# Side-chain substitutions in an antibody Fv against Helicobacter GTP cyclohydrolase

The target was GTP cyclohydrolase from Helicobacter, possibly a single domain of the protein.

Target sequence: MNKLFLIKITYIKPIEIVEKIRPMHRDYLKEGYKNKLLLLSGPHKEYNNKLGGIIIGKFKDMAQADNFAKNDPFYLNQTATYEIIEFEAVLFDNTLEKLFCNE

Starting Fv, numbered sequentially along each chain: VH: EVQLQQSGAELVRPGASVKLSCKASGYTFTNFIMHWVKQTPVHGLEWIGAILISNGSTVYNQKFKGKATLTADISSTTAYMELRSLTSEDSAVYFCISEPLEDPPVYWGQGTTLTVSS VL: DIVMTQSPSSLAVSAGEKVTLSCKSSQSLYSRYLKEHLLAWYQQKPGLSPTLLIYWADKRLSGVPDRFTGSGSGTDFTLTITSVQAEDLAVYYCKQDFDEQTFGGGTKLEIK

Computed backbone of the complex, before any changes:
Amino acid sequence: MNKLFLIKITYIKPIEIVEKIRPMHRDYLKEGYKNKLLLLSGPHKEYNNKLGGIIIGKFKDMAQADNFAKNDPFYLNQTATYEIIEFEAVLFDNTLEKLFCNE
Amino acid sequence: EVQLQQSGAELVRPGASVKLSCKASGYTFTNFIMHWVKQTPVHGLEWIGAILISNGSTVYNQKFKGKATLTADISSTTAYMELRSLTSEDSAVYFCISEPLEDPPVYWGQGTTLTVSS
Amino acid sequence: DIVMTQSPSSLAVSAGEKVTLSCKSSQSLYSRYLKEHLLAWYQQKPGLSPTLLIYWADKRLSGVPDRFTGSGSGTDFTLTITSVQAEDLAVYYCKQDFDEQTFGGGTKLEIK
Repeated sequence: MNKLFLIKITYIKPIEIVEKIRPMHRDYLKEGYKNKLLLLSGPHKEYNNKLGGIIIGKFKDMAQADNFAKNDPFYLNQTATYEIIEFEAVLFDNTLEKLFCNE
Repeated sequence: EVQLQQSGAELVRPGASVKLSCKASGYTFTNFIMHWVKQTPVHGLEWIGAILISNGSTVYNQKFKGKATLTADISSTTAYMELRSLTSEDSAVYFCISEPLEDPPVYWGQGTTLTVSS
Repeated sequence: DIVMTQSPSSLAVSAGEKVTLSCKSSQSLYSRYLKEHLLAWYQQKPGLSPTLLIYWADKRLSGVPDRFTGSGSGTDFTLTITSVQAEDLAVYYCKQDFDEQTFGGGTKLEIK
């Protein structure tokens, strides 16, 4: 049974470097969607003078979510840090119901 | 100074595979992306894909998925491109391009001419 | 794919003249992260590899002569060469880095 995870990415290298690696990161995320692991991802607005992104995905457990994060090109090049939080979808809009089902 | 030395011209038969190389030198601490580009009179310059040398992460132009495979040898700072199932459409000059992560300049290799002929 | 359209396809001018080369993209090249347009200009002299002139639409690479100026925004970009020199004989390409890289078809510049 897959569980919901929020992965918060925070860039720790200059944005110029991040932007050079982003195509490989996006290609990696496309595989995550193809494998039915990812539901939603995107860059967040600047927060505390930091840039980064958010990924919402369905993984078996924290170990699988952690392994997914550690194979991201941003992680492999030490470009970002990752905070991974398991959560439970208790309240949500009807239109999202099938995204949160175990299928 | 950064220099890219590409492997020599290739004459190959249709259906074969070829592996082109691009050796980077002049870097003291190398963290860069190696790009590959195809040049023909008909289509001009076409980006094939790129590889991040430090960890082997790749990205490909959709047109070249299945045709090209990019690899790298970190210890020798050499990037490779394998082209498979060659046809006359693959005849071109192929360039490697080094894009350092920390600097705006990019550096182009001298080009490798590939001729696919029966 | 983002289509890059260059015009003219070729032109010939006398040394000392001003030229303007056009590059148009099928969609905006503006990066909100870099706050720049991800458009580059390359020069390829006969028999040689291309070399970078301009990055991020208007940033001249160190060592590139001041007569080369990049400008434009959104989808419309220009390379201006003031007082063209004989050594400027080349094909000029624009390239976008906003998505999977694509090049324009090139503009061949000849010096009379």

All structures and binding outcomes here were computed predictions, and none came from an assay.

## 1. Heavy-chain Pro105 and light-chain Glu100

Introducing heavy-chain Pro105→Ala with light-chain Glu100→Gly was predicted to raise binding. These positions, in CDR-H3 and CDR-L3, had no lasting contact with the target before or after, so contacts did not explain the gain. Both substitutions allowed more backbone freedom, which may have helped the loops settle. The pair entered the working design.

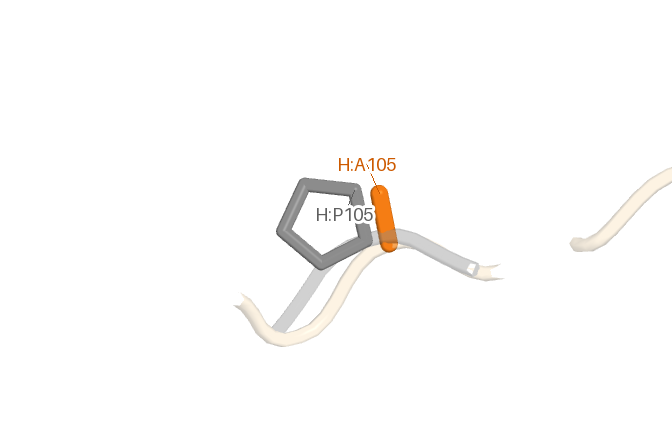
Heavy-chain Pro105→Ala, with the old side chain in gray and the new in orange; target residues, blue in these close-ups, are too distant to appear here. Each close-up shows one of several predicted models, with close polar atoms joined by dashes; the text goes by what most predictions agree on, which may be fewer bonds.

## 2. Heavy-chain Leu52 and Leu101

The heavy-chain Leu52→Asn/Leu101→Phe variant was a far weaker predicted binder than the working design. In CDR-H2, Leu52 had rested against target Ile21 and Asn77. Asparagine gave up Ile21, touched target Met24 and hydrogen-bonded to Asn77. Heavy-chain Asn55 also bonded to Asn77, while heavy-chain Ser54 lost its bond there.

In CDR-H3, Phe101 kept leucine's contacts with target Ile17, Lys20 and Ile21, and light-chain Tyr33 picked up target Arg22. The new contacts apparently could not offset the lost nonpolar cover on Ile21, a poorly fitting ring, or both. Neither substitution was kept.

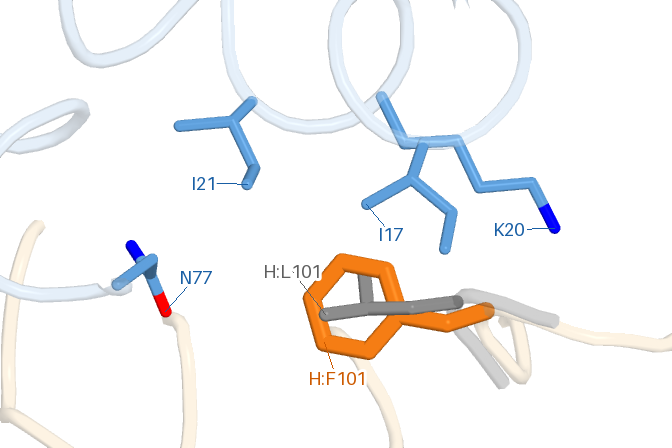
Heavy-chain Leu101→Phe with target Ile17, Lys20, Ile21 and Asn77.

## 3. Heavy-chain Thr58 and Pro100, light-chain Phe98

Predicted binding strength for heavy-chain Thr58→Gly/Pro100→Val with light-chain Phe98→Gly seemed level with the working design. Thr58 had only grazed target Met24 and Asp27, and glycine still brushed Asp27. CDR-H3 position 100 hydrogen-bonded to target Lys20 through its backbone, which valine could do too. Light-chain position 98 stayed clear of the target, and heavy-chain Leu52 traded target Asn77 for Met24. These side chains seemed to matter little, and the working design stayed as it was.

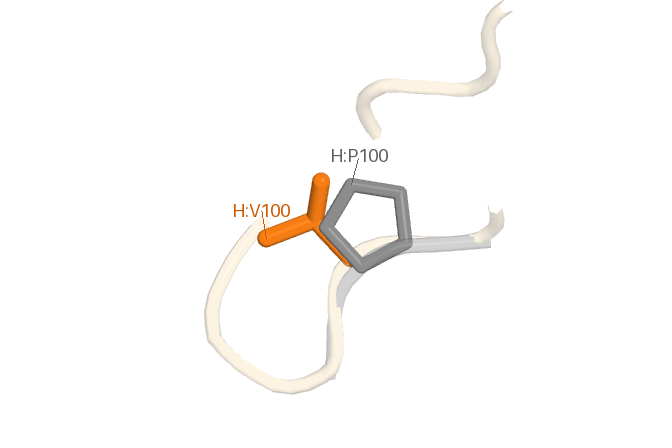
Heavy-chain Pro100→Val, with no target residue near enough to draw.

## 4. Heavy-chain Asn31 and light-chain Leu34

Basically, heavy-chain Asn31→Gly with light-chain Leu34→Phe pushed predicted binding sharply downward. Position 31 in CDR-H1 made no stable target contact in either form. In CDR-L1, phenylalanine met the same target residues as leucine: Ile15, Glu16 and Glu19. Contacts therefore left the loss unexplained, though a rigid ring may have fitted this helical surface less well, or glycine may have loosened CDR-H1. Both were discarded.

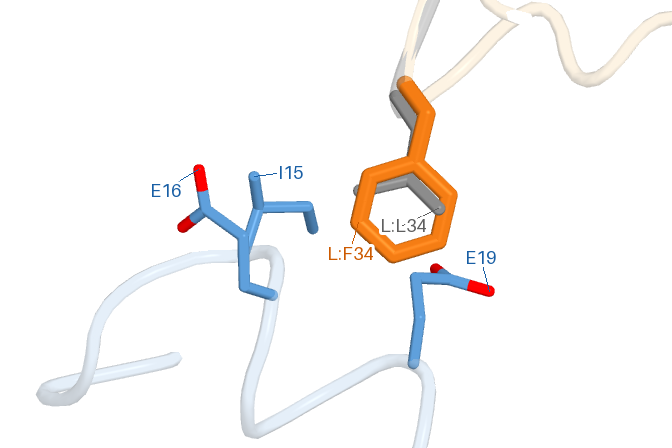
Light-chain Leu34→Phe with target Ile15, Glu16 and Glu19.

## 5. Heavy-chain Leu52 and Asp103

Introducing heavy-chain Leu52→Ile/Asp103→Tyr was predicted to lower binding greatly. The variant could not be placed reliably on the target, so its contacts were unknown. Isoleucine branches closer to the backbone than leucine and may have fitted poorly against target Ile21 and Asn77. Asp103 had hydrogen-bonded through its backbone to target Lys20, and replacing it with a bulky neutral ring may have disturbed CDR-H3. The pair was dropped.

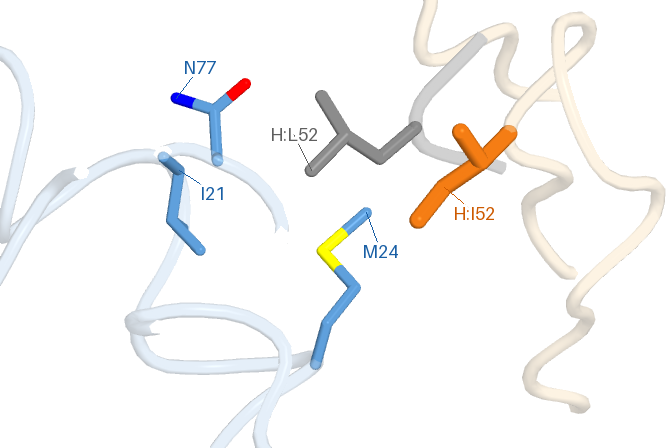
Heavy-chain Leu52→Ile, laid onto the earlier design's pose, with target Ile21, Met24 and Asn77.

## 6. Heavy-chain Ile51 and Ser57, light-chain Tyr33

The variant combining heavy-chain Ile51→Met/Ser57→Asp with light-chain Tyr33→Trp was a much weaker binder in the prediction. Position 51 only skimmed target Met24 with either side chain. Asp57 kept serine's contacts with target Met24 and Pro73, but put a charge against these nonpolar residues, probably at a cost in lost hydration.

In CDR-L1, Trp33 retained target Ile15, Glu19 and Pro43 and also reached Arg22 and Leu51. A broader footprint thus did not ensure a better prediction, and all three substitutions were set aside.

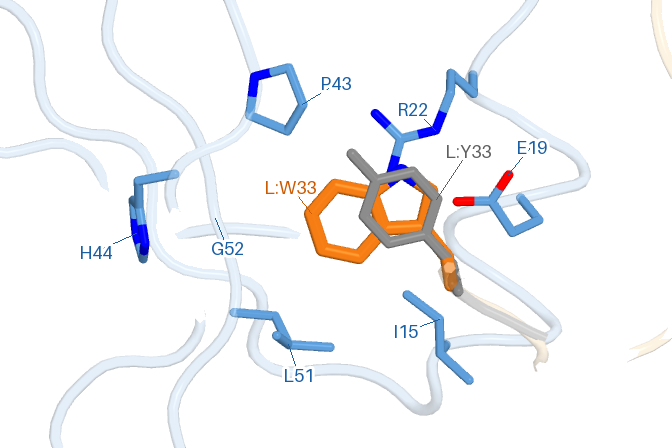
Light-chain Tyr33→Trp with target Ile15, Glu19, Arg22, Pro43, His44, Leu51 and Gly52.

## 7. Heavy-chain Asn55 and light-chain Phe98

Computed binding strength for heavy-chain Asn55→Val with light-chain Phe98→His seemed higher than for the working design. CDR-H2 position 55 lay against target Leu76 before and after, and nonpolar valine plausibly suited that leucine better than an amide did. Light-chain position 98 remained out of contact, although an indirect contribution could not be excluded. Both substitutions were carried forward.

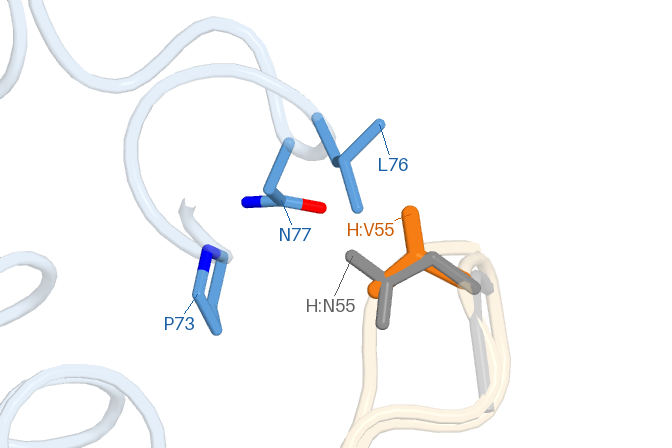
Heavy-chain Asn55→Val with target Pro73, Leu76 and Asn77.

## 8. Heavy-chain Phe32 and light-chain Leu61

Basically, heavy-chain Phe32→Tyr with light-chain Leu61→Ile left predicted binding about where it was. Both were conservative substitutions, in CDR-H1 and CDR-L2, and neither position engaged the target in either form. The working design was unchanged.

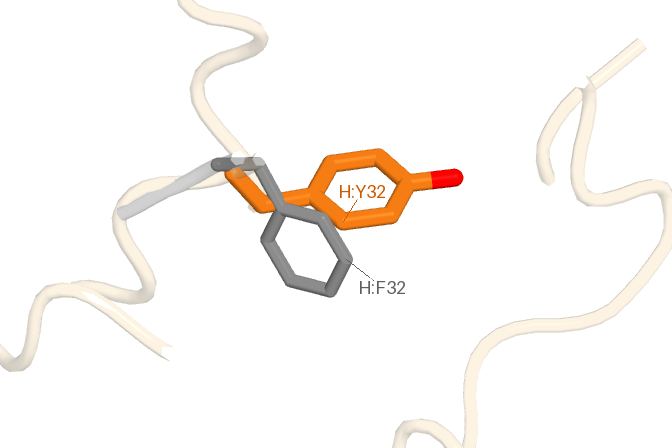
Heavy-chain Phe32→Tyr, with no target residue close enough to show.

## 9. Heavy-chain Ser57 and light-chain Leu34

Introducing heavy-chain Ser57→Glu with light-chain Leu34→Ile was expected to lower binding. Glutamate kept the contacts with target Met24 and Pro73 but, like aspartate in step 6, brought an acid to a nonpolar patch. Light-chain Ile34 held target Glu19 and lost Ile15 and Glu16, suggesting that leucine's shape mattered as well as its hydrophobicity. Either substitution could have caused the decline, and neither was retained.

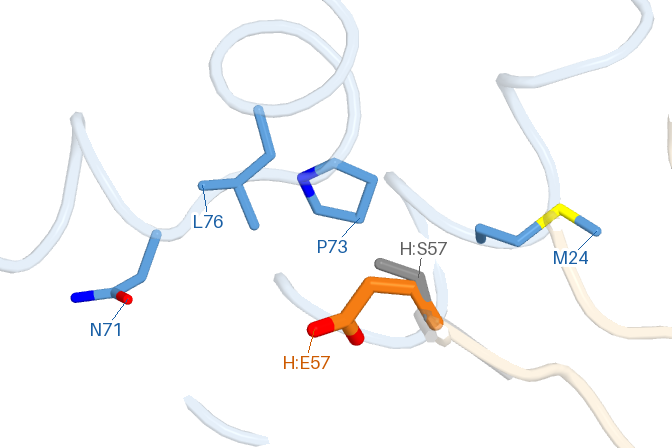
Heavy-chain Ser57→Glu with target Met24, Asn71, Pro73 and Leu76.

## 10. Heavy-chain Ile33, Thr58 and Glu102

The heavy-chain Ile33→Met/Thr58→Asn/Glu102→Phe variant was a far weaker predicted binder, and its position on the target was uncertain. Ile33 in CDR-H1 had nestled against target Lys20 and Met24, Glu102 in CDR-H3 had leaned on target Ile17, and Thr58 had been peripheral. A longer, more flexible methionine or a bulky phenylalanine may have spoiled the fit along this helix. The set was rejected.

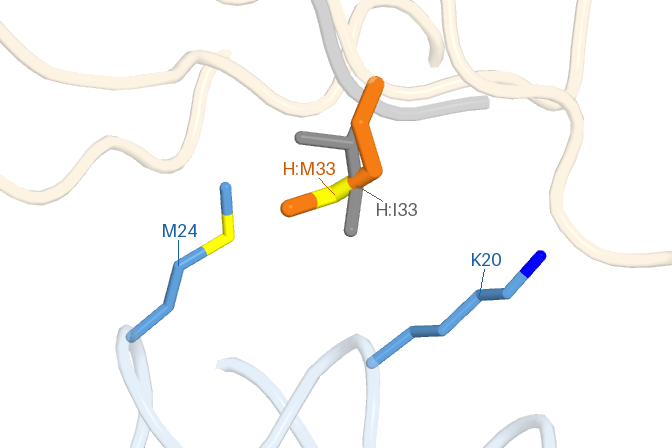
Heavy-chain Ile33→Met with target Lys20 and Met24.

## 11. Heavy-chain Leu52 and Leu101, light-chain Tyr33

Predicted binding strength for heavy-chain Leu52→Lys/Leu101→Arg with light-chain Tyr33→Arg seemed far lower than for the working design. No dependable complex emerged. The two leucines had covered target Ile21 between them, and the tyrosine had covered target Ile15 and Pro43. Positive charges were probably poor partners for these nonpolar surfaces, especially near target Lys20 and Arg22. None was kept.

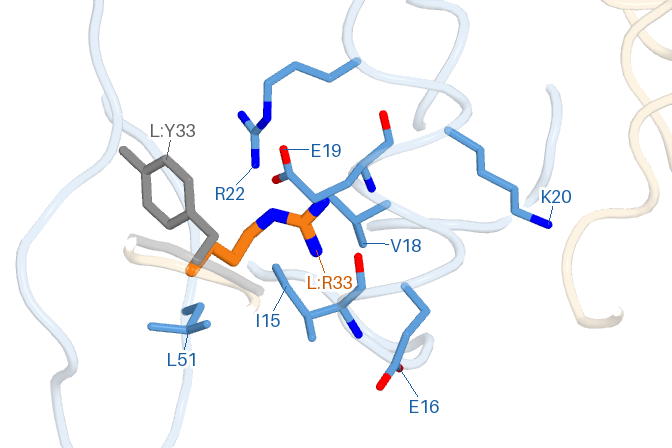
Light-chain Tyr33→Arg, laid onto the earlier design's pose, with target Ile15, Glu16, Val18, Glu19, Lys20, Arg22 and Leu51.

## 12. Heavy-chain Glu99, Leu101 and Glu102

Basically, heavy-chain Glu99→Trp/Leu101→Trp/Glu102→Ser pushed computed binding steeply downward. The model gave no trustworthy binding arrangement. In the working design, Glu99 had formed a salt bridge with target Lys20, while Leu101 and Glu102 had both touched target Ile17. The variant removed two acids near that lysine and added two large rings to CDR-H3, so lost charge pairing and crowding were both plausible causes. It was discarded.

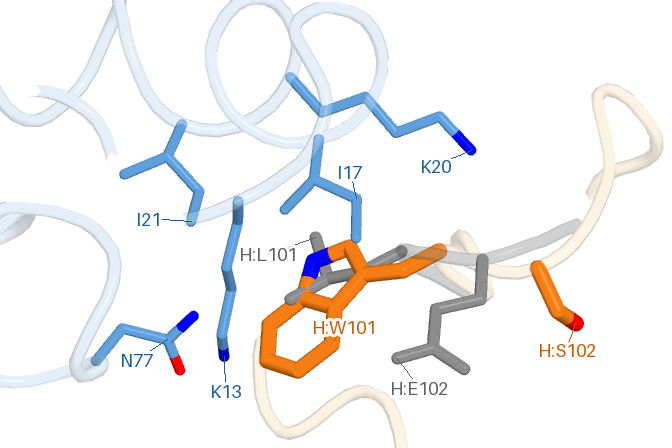
Heavy-chain Leu101→Trp/Glu102→Ser, laid onto the earlier design's pose, with target Lys13, Ile17, Lys20, Ile21 and Asn77.

## 13. Heavy-chain Leu52 and Pro100

Introducing heavy-chain Leu52→Tyr/Pro100→Lys was predicted to lower binding severely. Tyrosine kept target Ile21 and Asn77, added Met24 and hydrogen-bonded to Asn77. As in step 2, heavy-chain Ser54 lost its own bond to Asn77, suggesting that a polar group at position 52 competed with it. Lys100 preserved the backbone bond to target Lys20 but may have brought like charges too close. Both substitutions were dropped.

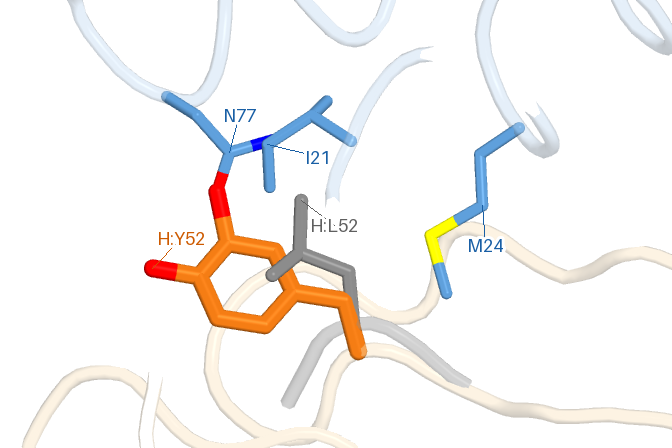
Heavy-chain Leu52→Tyr with target Ile21, Met24 and Asn77.

## 14. Heavy-chain Phe29 and Phe32, light-chain Tyr33

The variant combining heavy-chain Phe29→Ser/Phe32→Tyr with light-chain Tyr33→Phe was a stronger predicted binder than the working design. Neither CDR-H1 position held a contact with the target, and Phe32→Tyr had been part of the neutral pair in step 8. Light-chain Phe33 kept target Ile15, Glu19 and Pro43, so the tyrosine hydroxyl appeared dispensable.

Elsewhere, heavy-chain framework Lys65 gained a salt bridge with target Asp27. This may have helped, though no single substitution could be credited. All three joined the working design.

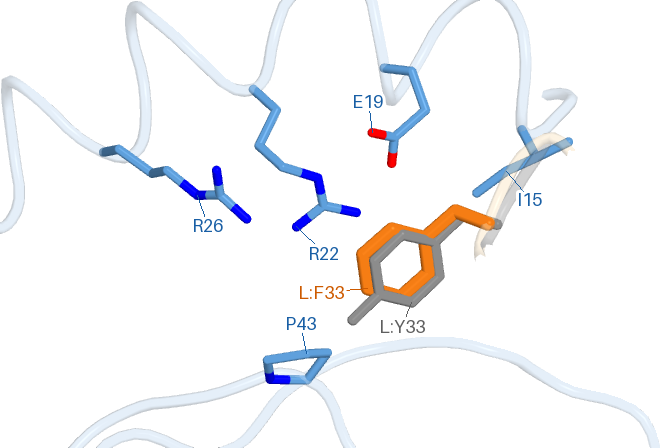
Light-chain Tyr33→Phe with target Ile15, Glu19, Arg22, Arg26 and Pro43.

## 15. Heavy-chain Val55, Glu99 and Leu101

Modelled binding strength for heavy-chain Val55→Trp/Glu99→Phe/Leu101→Trp seemed much lower than for the working design. The variant found no convincing seat on the target. Val55 had by now been touching target Asn77 as well as Leu76, and tryptophan may have been too large there. As in step 12, aromatic rings replaced both Leu101 and the glutamate that paired with target Lys20. The set was not kept.

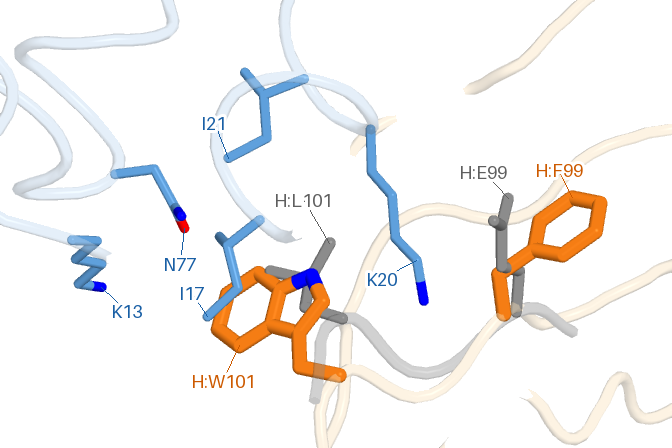
Heavy-chain Glu99→Phe/Leu101→Trp, laid onto the earlier design's pose, with target Lys13, Ile17, Lys20, Ile21 and Asn77.

## 16. Heavy-chain Leu101, light-chain Arg32 and Trp56

Basically, heavy-chain Leu101→Thr with light-chain Arg32→Gln/Trp56→Pro pushed predicted binding downward. The shorter threonine only brushed target Ile17 and Lys20, losing Ile21 and the backbone bond to Lys20. Light-chain Gln32 lost arginine's faint touch on target Pro43, and Pro56 in CDR-L2 lost tryptophan's contact with target Glu16. Light-chain Phe33 gained target Arg22, apparently too little to compensate. The working design stood.

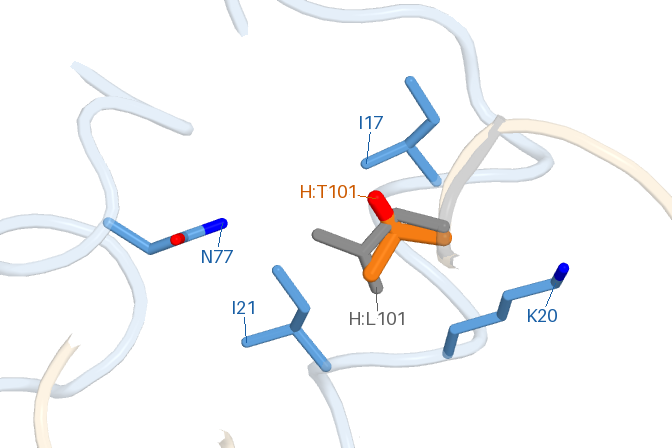
Heavy-chain Leu101→Thr with target Ile17, Lys20, Ile21 and Asn77.

## The resulting design

The best design came from step 14. It carried heavy-chain Phe29→Ser/Phe32→Tyr/Asn55→Val/Pro105→Ala and light-chain Tyr33→Phe/Phe98→His/Glu100→Gly. It was predicted to bind far better than the starting Fv, with a confidently modelled interface.

Final sequence: VH: EVQLQQSGAELVRPGASVKLSCKASGYTSTNYIMHWVKQTPVHGLEWIGAILISVGSTVYNQKFKGKATLTADISSTTAYMELRSLTSEDSAVYFCISEPLEDPAVYWGQGTTLTVSS VL: DIVMTQSPSSLAVSAGEKVTLSCKSSQSLYSRFLKEHLLAWYQQKPGLSPTLLIYWADKRLSGVPDRFTGSGSGTDFTLTITSVQAEDLAVYYCKQDHDGQTFGGGTKLEIK

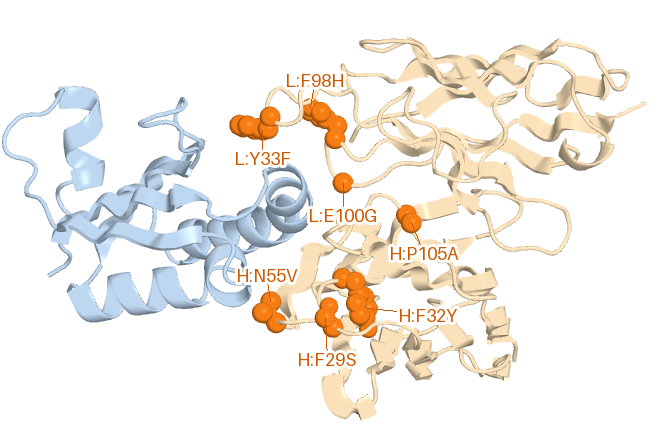
The whole final complex, with the target in pale blue, the binder in pale orange and side chains that differ from the start as orange spheres.

## What the predictions favored against this target

The interface centered on the target's helical stretch from Ile15 to Asp27. Around target Lys20, the predictions favored an acid at heavy-chain position 99 and a CDR-H3 shape that preserved backbone hydrogen bonds from positions 100, 101 and 103. Medium-sized aliphatic side chains, heavy-chain Ile33, Leu52, Val59 and Leu101, covered the face formed by target Ile17, Lys20, Ile21, Pro23 and Met24. Heavy-chain Lys65 paired with target Asp27.

Against target Pro73, Leu76 and Asn77, the favored CDR-H2 residues were small and uncharged: Ser57, nonpolar Val55 and hydrogen-bonding Ser54. The light chain did best with Phe33 over target Ile15, Glu19 and Pro43, Leu34 against Ile15, Glu16 and Glu19, and Trp56 against Glu16.

Predicted binding fell in every variant that replaced heavy-chain Leu52, Glu99 or Leu101 or light-chain Leu34, placed an acid at heavy-chain position 57, or put tryptophan or arginine at light-chain position 33. Since substitutions always came in groups, these were patterns rather than isolated effects. Overall, the predictions favored a conserved core with modest changes around it, and disfavored added bulk or charge on the target's nonpolar patches.